Editing a minibinder against a flavin reductase like protein

Target, a flavin reductase like domain-containing protein from Alphaproteobacteria: MGTFATGVCVVCARNAYGEAIGMTVNSFSSVSLDPPLVLVCLGEESPRAQAIINAGKFSISMLGETQLGISNHFALPGQGLAGEGMLKDGQSTTPIVPNAASVVECEVETQYPGGDHVILIGRVTHLETNVDVGPLIYYRGAYRKLNGEV

Starting binder, 67 residues: GNIKFESDDEEELVEEVKEELKEMGIEASEEEVREVVKFILDLSKEYGVSKETAFEAAITAYQSMSQ

This is the structural model for those sequences.
Amino acid sequence: MGTFATGVCVVCARNAYGEAIGMTVNSFSSVSLDPPLVLVCLGEESPRAQAIINAGKFSISMLGETQLGISNHFALPGQGLAGEGMLKDGQSTTPIVPNAASVVECEVETQYPGGDHVILIGRVTHLETNVDVGPLIYYRGAYRKLNGEV
Amino acid sequence: GNIKFESDDEEELVEEVKEELKEMGIEASEEEVREVVKFILDLSKEYGVSKETAFEAAITAYQSMSQ
């Protein structure tokens, strides 16, 4: 049920073979400001989830309103390998989505069980925001964009 | 809001979380409630995150797991 509006994010990491991978998720949550902690939920069945955890570092790119194609790419099942030009190195050399609305880069802090998901806690090491990019929104089962201030 | 969790005891916190979920109209199994409680206690003890903030993060995580 998609009655809760969320951003759309891609969690990125470098796998054991040095390849950039991504995994589309609905959103992430801030857990703490000091220390700066966030969480994401990854499906346990996904080989990408294990690769991200084992990398020890990951990024979260909050997609911009024109980046539906990137969202769809990393939502497909499989290993989540980036297509040409889809990802670039961030400050920590962790892959990020270029021109996203915002990006956080994290070190893996810990994880918690969440049923058929794992709750991954990241400690934020870098944050970048593109103020000119409106966010891609997921609401009522569809991708949407923001429509003005209220 | 008025979400408040007073106890550091696991069993007492389980009851507090159950009551809050009920007021929010959220159904959760005994096991799910206990996982939330362990998450709250660990974040509070390890990182100094308030129990209320940890609870809100857990709810967000559970909602993002929904289809």
């Amino acid at each position: 049920m998609g009655t809760f509006a969320t951003g759309v994010c891609v969690v990125c990491a470098r796998n054991a073979y040095g390849e950039a991978i991504g995994m589309t998720v609905n959103s992430f949550s801030s857990v703490s400001l000091d220390p700066p902690l966030v969480l994401v939920c990854l499906g346990e069945e996904s080989p990408r989830a294990q690769a991200i955890i084992n990398a020890g570092k990951f990024s979260i790119s909050m997609l911009g309103e024109t980046q539906l194609g990137i969202s769809n790419h990393f939502a497909l099942p499989g290993q989540g390998l980036a297509g040409e030009g889809m990802l670039k190195d961030g400050q920590s050399t962790t892959p990020i989505v270029p021109n996203a609305a915002s990006v956080v880069e994290c070190e893996v802090e810990t994880q918690y069980p969440g049923g058929d998901h794992v709750i991954l806690i990241g400690r934020v090491t870098h944050l970048e925001t593109n103020v000119d990019v409106g966010p891609l929104i997921y609401y009522r089962g569809a991708y949407r964009k923001l429509n003005g201030e209220v | 809001g008025n979400i408040k969790f007073e106890s550091d005891d696991e069993e007492e916190l389980v009851e507090e979380v159950k009551e809050e979920l009920k007021e929010m109209g959220i159904e959760a199994s005994e096991e799910e409630v206990r996982e939330v409680v362990k998450f709250i206690l660990d974040l509070s003890k390890e990182y100094g995150v308030s129990k209320e903030t940890a609870f809100e993060a857990a709810i967000t995580a559970y909602q993002s797991m929904s289809q």

The site on the target consisted mostly of strands, including Phe28 to Ser32, Leu37, Leu39, Cys41, Tyr112 to Gly114, His117 and Ile119, with nearby loop residues such as Phe4, Asn26 and Gly115. All structures and binding effects here were computed, and none was measured. The starting binder could not be placed reliably on the target. Each variant was made from the best design so far and compared with it.

The first variant changed Glu31 to Lys, Glu35 to Asp and Ser66 to Asn, and computed binding went up sharply. The binder now had a defined position, with Asp35 in its second helix resting against target Pro113. Asn66 only grazed target Met1, and Lys31 found no lasting partner. These sparse contacts did not explain so large a gain. All three edits were carried forward.

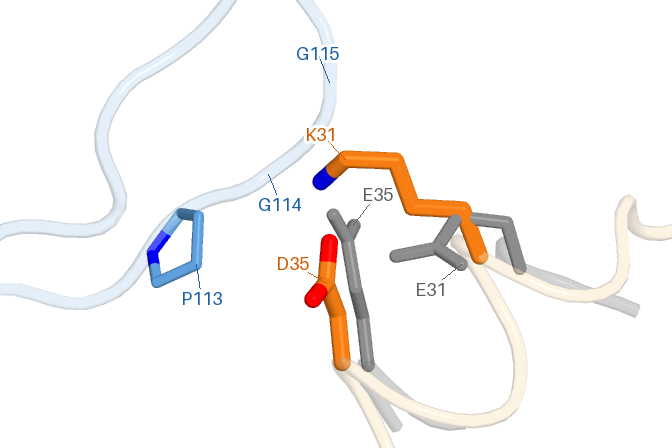
Glu35 to Asp and Glu31 to Lys near target Pro113, Gly114 and Gly115, with old side chains gray, new ones orange and target residues blue. In every panel, a dashed line is a polar contact in that particular model; the text follows the consensus of the predictions, so the two can differ.

Ala61 to Val, in the third helix, was predicted to be very harmful. The alanine had sat against target Leu39 and Ile119, and with valine the binder had no reliable placement. A branched side chain was probably too bulky where the helix lay so close to the target.

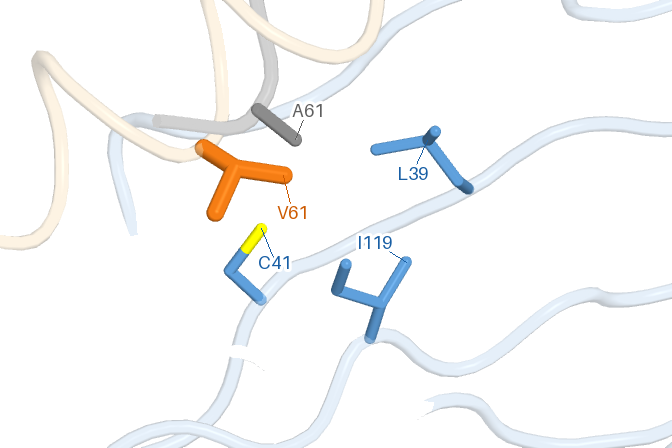
Ala61 to Val, with target Leu39, Cys41 and Ile119.

With Lys4 to Glu and Thr53 to Arg, predicted affinity increased. Thr53, in the third helix, had only brushed target Val31, whereas the longer arginine hydrogen-bonded to the backbone of target Ser30. Binder position 4, in a loop, made no persistent contact either way, and binder Gln67 left target Asn26. The new hydrogen bond was a plausible cause, though it was not tested alone. Both edits were kept.

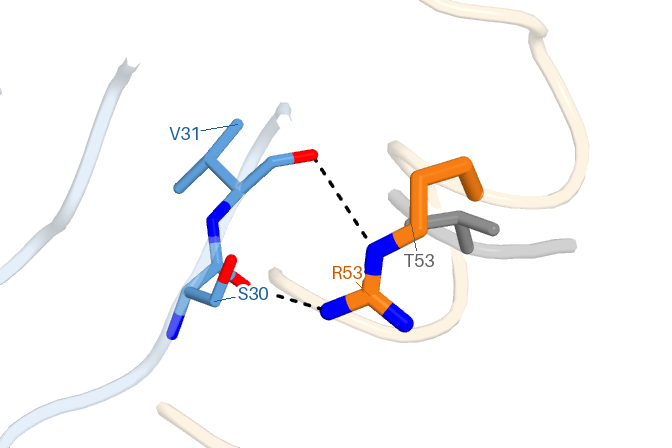
Thr53 to Arg, with target Ser30 and Val31.

Changing Glu32 to Tyr in the second helix gave a variant predicted to bind more tightly. The glutamate had no regular partner, but the tyrosine lay against target Gly114 and Gly115. Glycines leave their backbone exposed, which likely suited a flat ring. Binder Lys31 gained a hydrogen bond to the Gly115 backbone and Asp35 reached Gly114, while binder Tyr62 and Met65 left Gly114 and Ala61 left target Leu39. Tyr32 was retained.

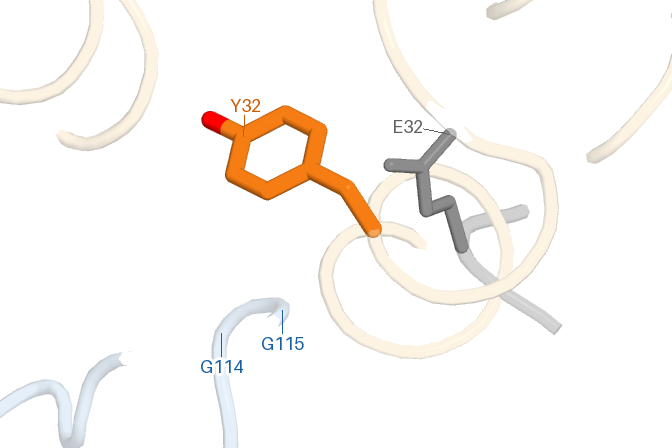
Glu32 to Tyr, with target Gly114 and Gly115.

A variant combining Asp35 to His, Leu43 to Trp and Met65 to Tyr was much less likely to bind, by the model. Asp35 had hydrogen-bonded to the backbone of target Gly115, Leu43 had touched target Val31, and Met65 had lain across target Ser27, Cys41 and His117. Three rings may have crowded these contacts, since no dependable binding position remained, but their effects could not be separated.

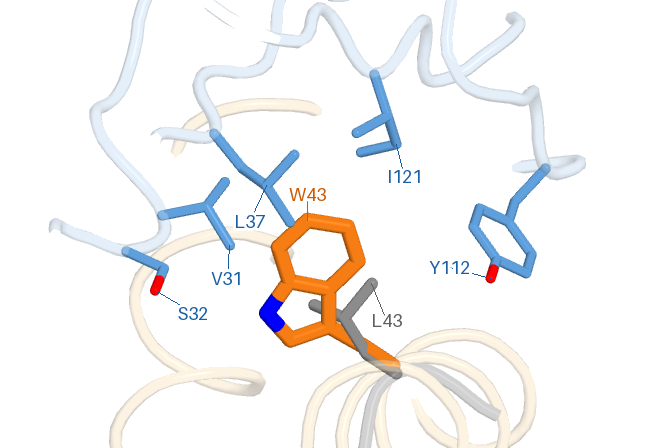
Leu43 to Trp, laid onto the earlier design's pose, with target Val31, Leu37, Tyr112 and Ile121.

Asp35 to Gly together with Gln67 to Gly sent computed binding steeply down. Asp35 had engaged target Pro113 through Gly115, while Gln67, at the binder's tip, had hydrogen-bonded to target Thr6 and touched Phe4 and Tyr138. Glycine removed both side chains and may also have loosened the second helix. The model could no longer settle on a position for the binder.

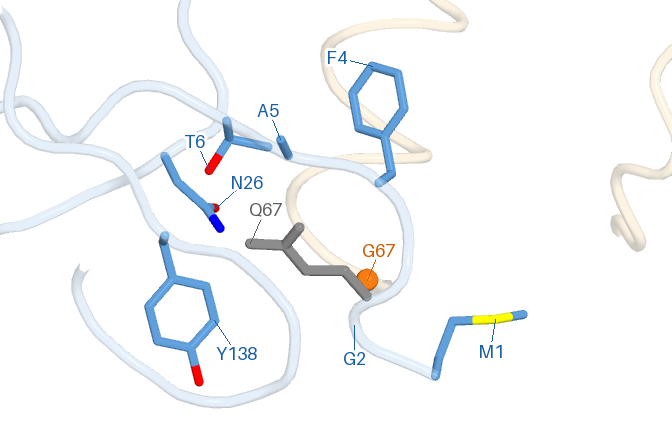
Gln67 to Gly, with target Phe4, Thr6, Asn26 and Tyr138.

For Leu43 to Tyr, Tyr47 to Arg and Ala61 to Tyr, predicted affinity decreased greatly. Leu43 had met target Val31, Tyr47 had touched target Leu37 and hydrogen-bonded to Glu109, and Ala61 now faced target Ser27. The variant could not be placed with confidence, although arginine could in principle pair with Glu109. Bulk at position 61 was a suspect, given the valine result.

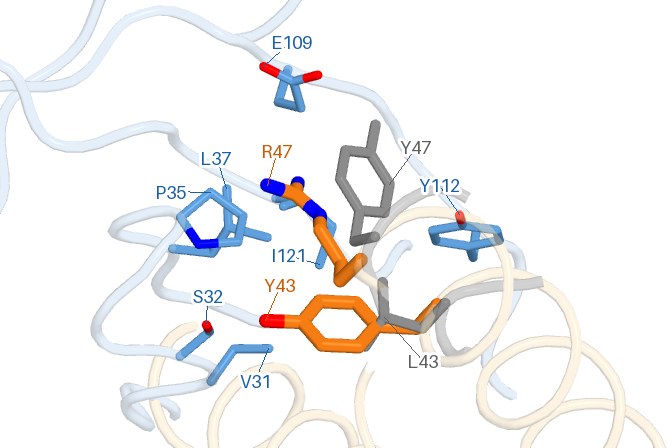
Tyr47 to Arg and Leu43 to Tyr, laid onto the earlier design's pose, with target Val31, Leu37, Glu109 and Tyr112.

The variant with Ala58 to Glu and Gln63 to Arg, both in the third helix, was predicted to bind more weakly. Ala58 had scarcely reached target Leu39, whereas the glutamate hydrogen-bonded to target His117 and pressed on Ile119. Arg63 met target Phe4 as the glutamine had. Binder Tyr62 gained contact with His117, and binder Thr60 left target Ser29. Burying a charge beside an isoleucine may have cost more than the hydrogen bond repaid.

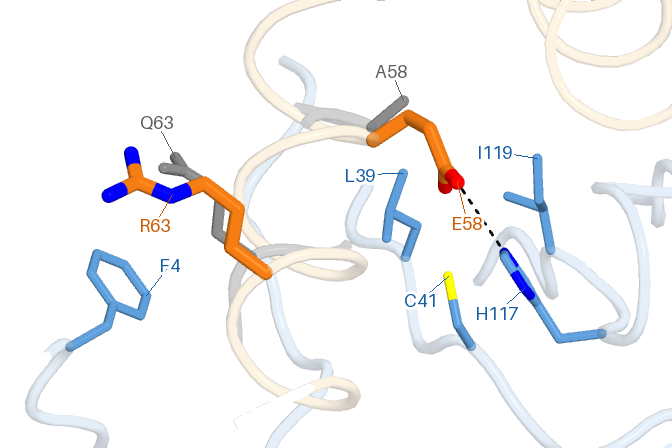
Ala58 to Glu and Gln63 to Arg, with target Phe4, Leu39, His117 and Ile119.

Arg53 to Lys, Ala57 to Ser and Ala61 to Ile were together predicted to be strongly harmful. Lys53 touched target Val31 but lacked arginine's bond to the Ser30 backbone. Ser57 took up that bond, losing alanine's backbone hydrogen bond to target Ser29, and Ile61 met target Cys41 and His117 instead of Ser27. Binder Thr60, Ser64 and Met65 also lost contacts with target Ser29, Asn26 and Ser27, respectively. Larger side chains may have shifted the third helix out of its seat.

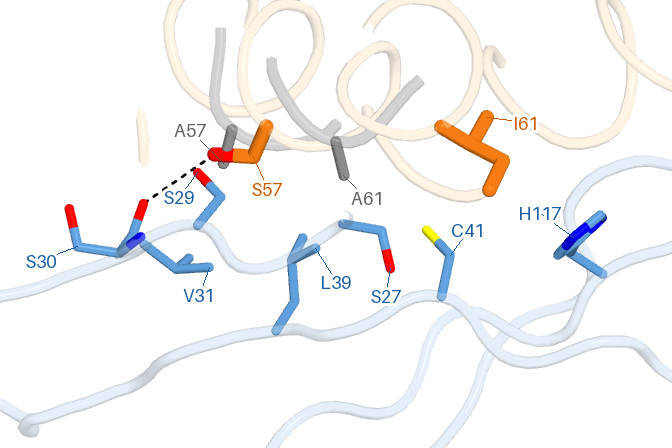
Ala57 to Ser and Ala61 to Ile, with target Ser27, Ser29, Ser30, Leu39, Cys41 and His117.

Glu46 to Arg with Ser64 to Ala made the binder more likely to bind, by the model. In the second helix, Arg46 lightly touched target Thr110 and Tyr112, where the glutamate had no steady partner. In the third, Ala64 gave up serine's hydrogen bond to the backbone of target Asn26, but kept its own backbone bond to Asn26, stayed against Thr6 and added Phe4. A methyl group may have suited this spot, and alanine also favors helices. Either edit could have supplied the gain, and both were carried forward.

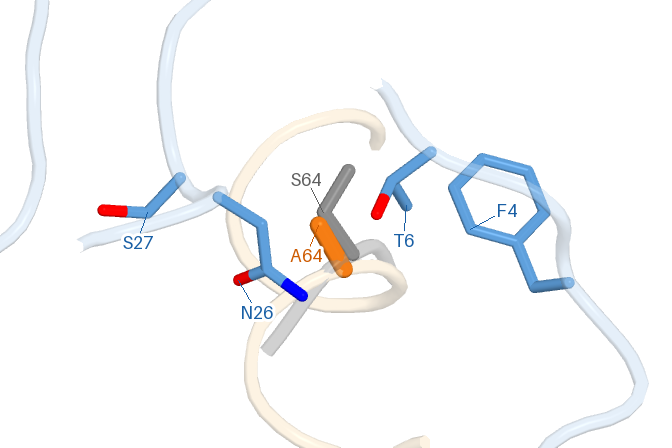
Ser64 to Ala, with target Phe4, Thr6, Asn26 and Ser27.

Computed binding dropped a long way with Tyr32 to Ser, Tyr47 to Leu and Ala57 to Leu. The edits removed the ring on target Gly114 and Gly115, replaced the tyrosine spanning target Pro35, Leu37 and Glu109, and enlarged an alanine lying close to target Ser29 and Val31. No convincing complex was found, and any of the three could have contributed.

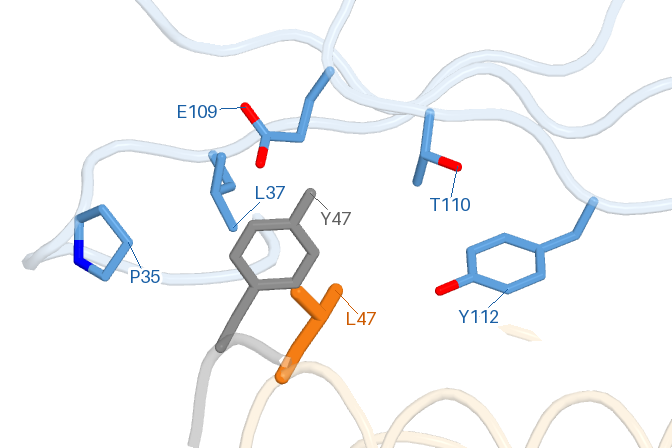
Tyr47 to Leu, with target Pro35, Leu37 and Glu109.

A variant carrying Tyr32 to Thr, Leu43 to Trp and Ala64 to Thr was predicted to bind far more weakly. Tyr32 had covered target Gly114 and Gly115, Leu43 had sat against target Val31 and Tyr112, and Ala64 had fitted among target Phe4, Thr6 and Asn26. The binder's placement became uncertain, perhaps through both the missing ring and the added bulk.

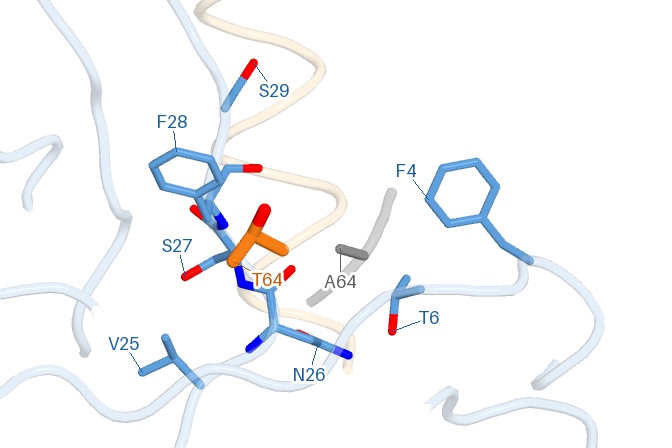
Ala64 to Thr, laid onto the earlier design's pose, with target Phe4, Thr6 and Asn26.

After Tyr32 to Glu, Thr60 to Val and Ala64 to Ser, predicted affinity decreased sharply. Glu32 found no lasting contact, and binder Lys31 and Asp35 lost target Gly115 and Pro113, respectively. Val60 still touched target Ser29, but Ser64 met Ser27 instead of Phe4, Thr6 and Asn26. Binder Ala61 and Met65 picked up other partners, suggesting a shift. Two of these edits undid changes made in earlier gains, which probably contributed.

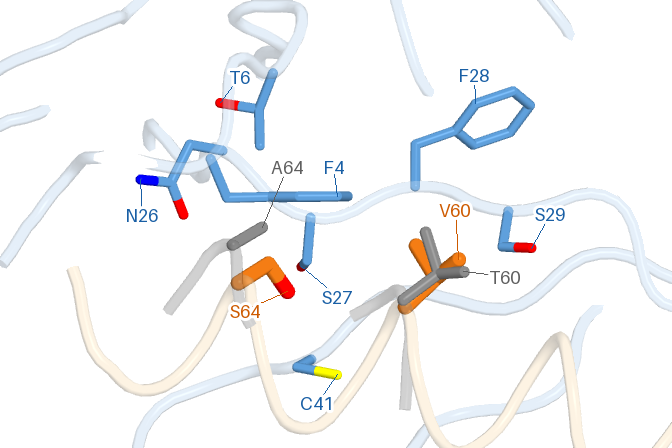
Ala64 to Ser and Thr60 to Val, with target Phe4, Asn26, Ser27 and Ser29.

Ala58 to Phe plus Thr60 to Asn was predicted to be harmful. Phe58 reached target Ile119, and binder Phe39 gained contact with target Leu39, but Asn60 only skimmed target Ser29, where threonine had rested. Binder Lys31 and Asp35 lost contacts with target Gly115 and Gly114, respectively. The large ring may have displaced the second helix, though the weaker contact at position 60 could also have mattered.

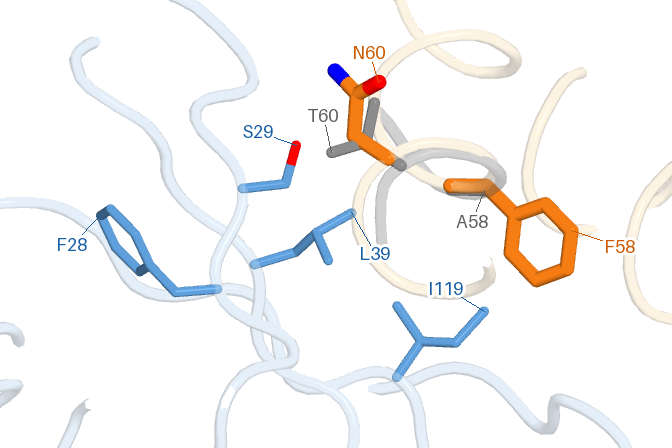
Thr60 to Asn and Ala58 to Phe, with target Ser29, Leu39 and Ile119.

With Phe39 to Met and Gln63 to Met, computed binding stayed about level. Met39, in the second helix, lay against target Tyr112 and Ile119 as the phenylalanine had, and Met63 kept the contact with target Phe4. A flexible nonpolar chain apparently served at both positions. Neither edit was adopted.

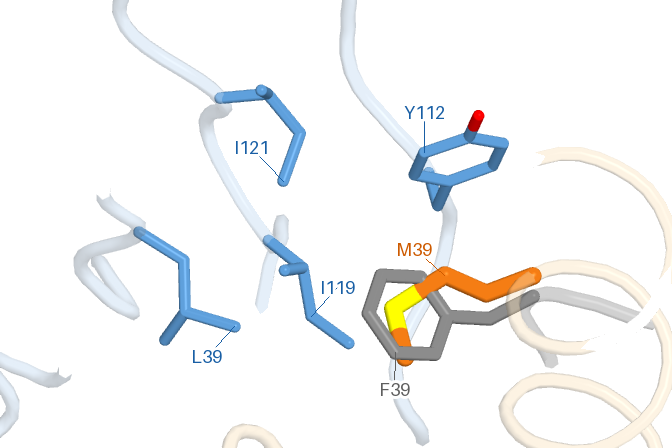
Phe39 to Met, with target Leu39, Tyr112, Ile119 and Ile121.

Asp35 to Asn and Gln67 to Glu left the binder far less likely to bind, by the model. Asn35 merely brushed target Gly115, without aspartate's hydrogen bond, and binder Lys31 and Tyr32 lost contacts with the same glycine pair. Glu67 traded target Thr6 and Tyr138 for Gly2 and Phe4, bonding to the Phe4 backbone. A carboxylate at position 35 may have held the neighboring contacts together, although the change at 67 could have shared the blame.

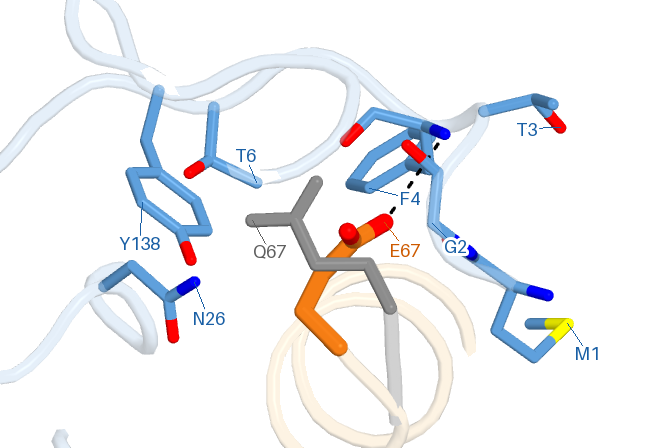
Gln67 to Glu, with target Gly2, Phe4, Thr6 and Tyr138.

Tyr47 to Glu with Ala58 to Leu was predicted to be roughly harmless. Glu47 still touched target Leu37, but replaced the hydrogen bond to Glu109 with a nearby like charge. Leu58 reached target Ile119, and binder Arg53 gained a bond to the backbone of target Val31, while binder Lys31, Tyr32 and Gln63 each lost some contact. Gains and losses may have cancelled, and the edits were not kept.

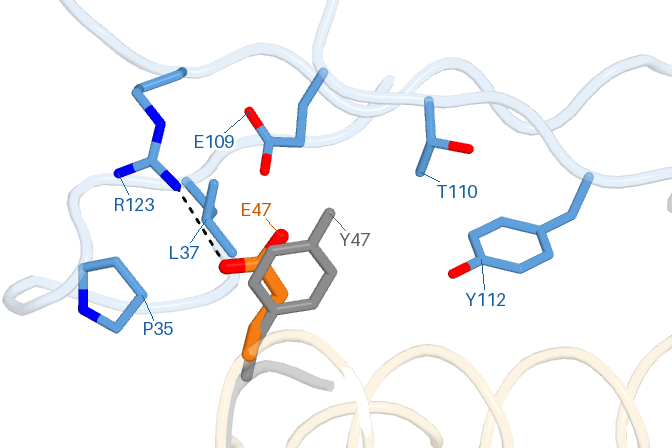
Tyr47 to Glu, with target Pro35, Leu37, Glu109 and Arg123.

Predicted affinity was essentially unchanged by Phe39 to Met with Gln63 to Arg. Met39 again met target Tyr112 and Ile119, and Arg63 stayed on target Phe4, though binder Gln67 left target Tyr138. This tolerance of Arg63 suggested that Glu58 had caused the loss when those two were paired. The best design so far stood.

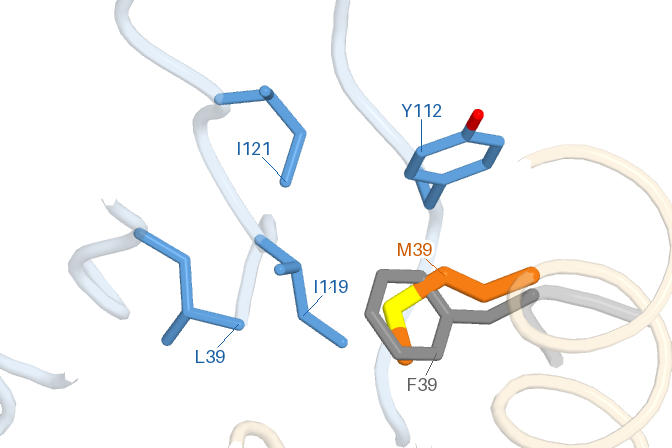
Phe39 to Met, with target Leu39, Tyr112, Ile119 and Ile121.

The best design overall carried Lys4 to Glu, Glu31 to Lys, Glu32 to Tyr, Glu35 to Asp, Glu46 to Arg, Thr53 to Arg, Ser64 to Ala and Ser66 to Asn. It had a confidently modelled interface and was predicted to bind far more tightly than the start.

Final binder: GNIEFESDDEEELVEEVKEELKEMGIEASEKYVRDVVKFILDLSKRYGVSKERAFEAAITAYQAMNQ

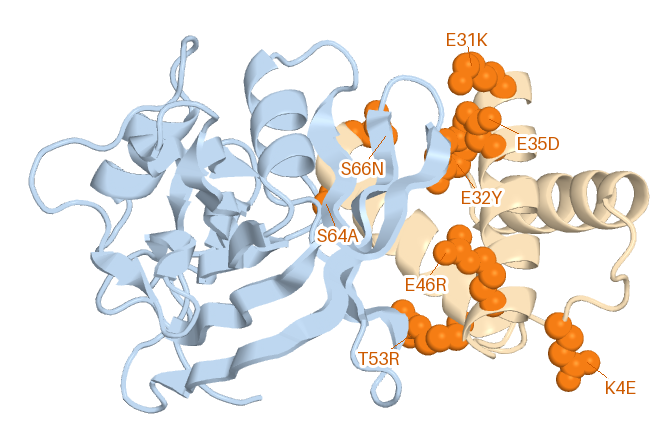
The final complex, with the target pale blue, the binder pale orange and side chains that differ from the start as orange spheres.

Against this target, the predictions favored two helices with different jobs. In the binder's second helix, they favored a flat ring at position 32 over target Gly114 and Gly115, the only gain traced to a single edit, flanked by Lys31 and Asp35 bonding to the Gly115 backbone. Phenylalanine or methionine served at 39, against target Tyr112 and Ile119, and Leu43 sat against target Val31. Binder Asp42 and Tyr47 hydrogen-bonded to target Tyr112 and Glu109, respectively, though Tyr47 was replaceable in one pairing.

In the third helix, the predictions favored alanines at 57, 61 and 64, lying close along target Asn26 to Val31, with Thr60 on target Ser29 and Arg53 reaching the Ser30 backbone. Binder Met65 covered target Cys41 and His117, and the terminal Gln67 bonded to target Thr6. Position 63 accepted several long side chains.

The clearest thing to avoid was added bulk at binder position 61. Computed binding also fell in every variant that enlarged 57 or 64, put an aromatic ring at 43, put a charge or ring at 58, or replaced Tyr32, Asp35 or Gln67. Those edits always came with others, so they were less certain warnings.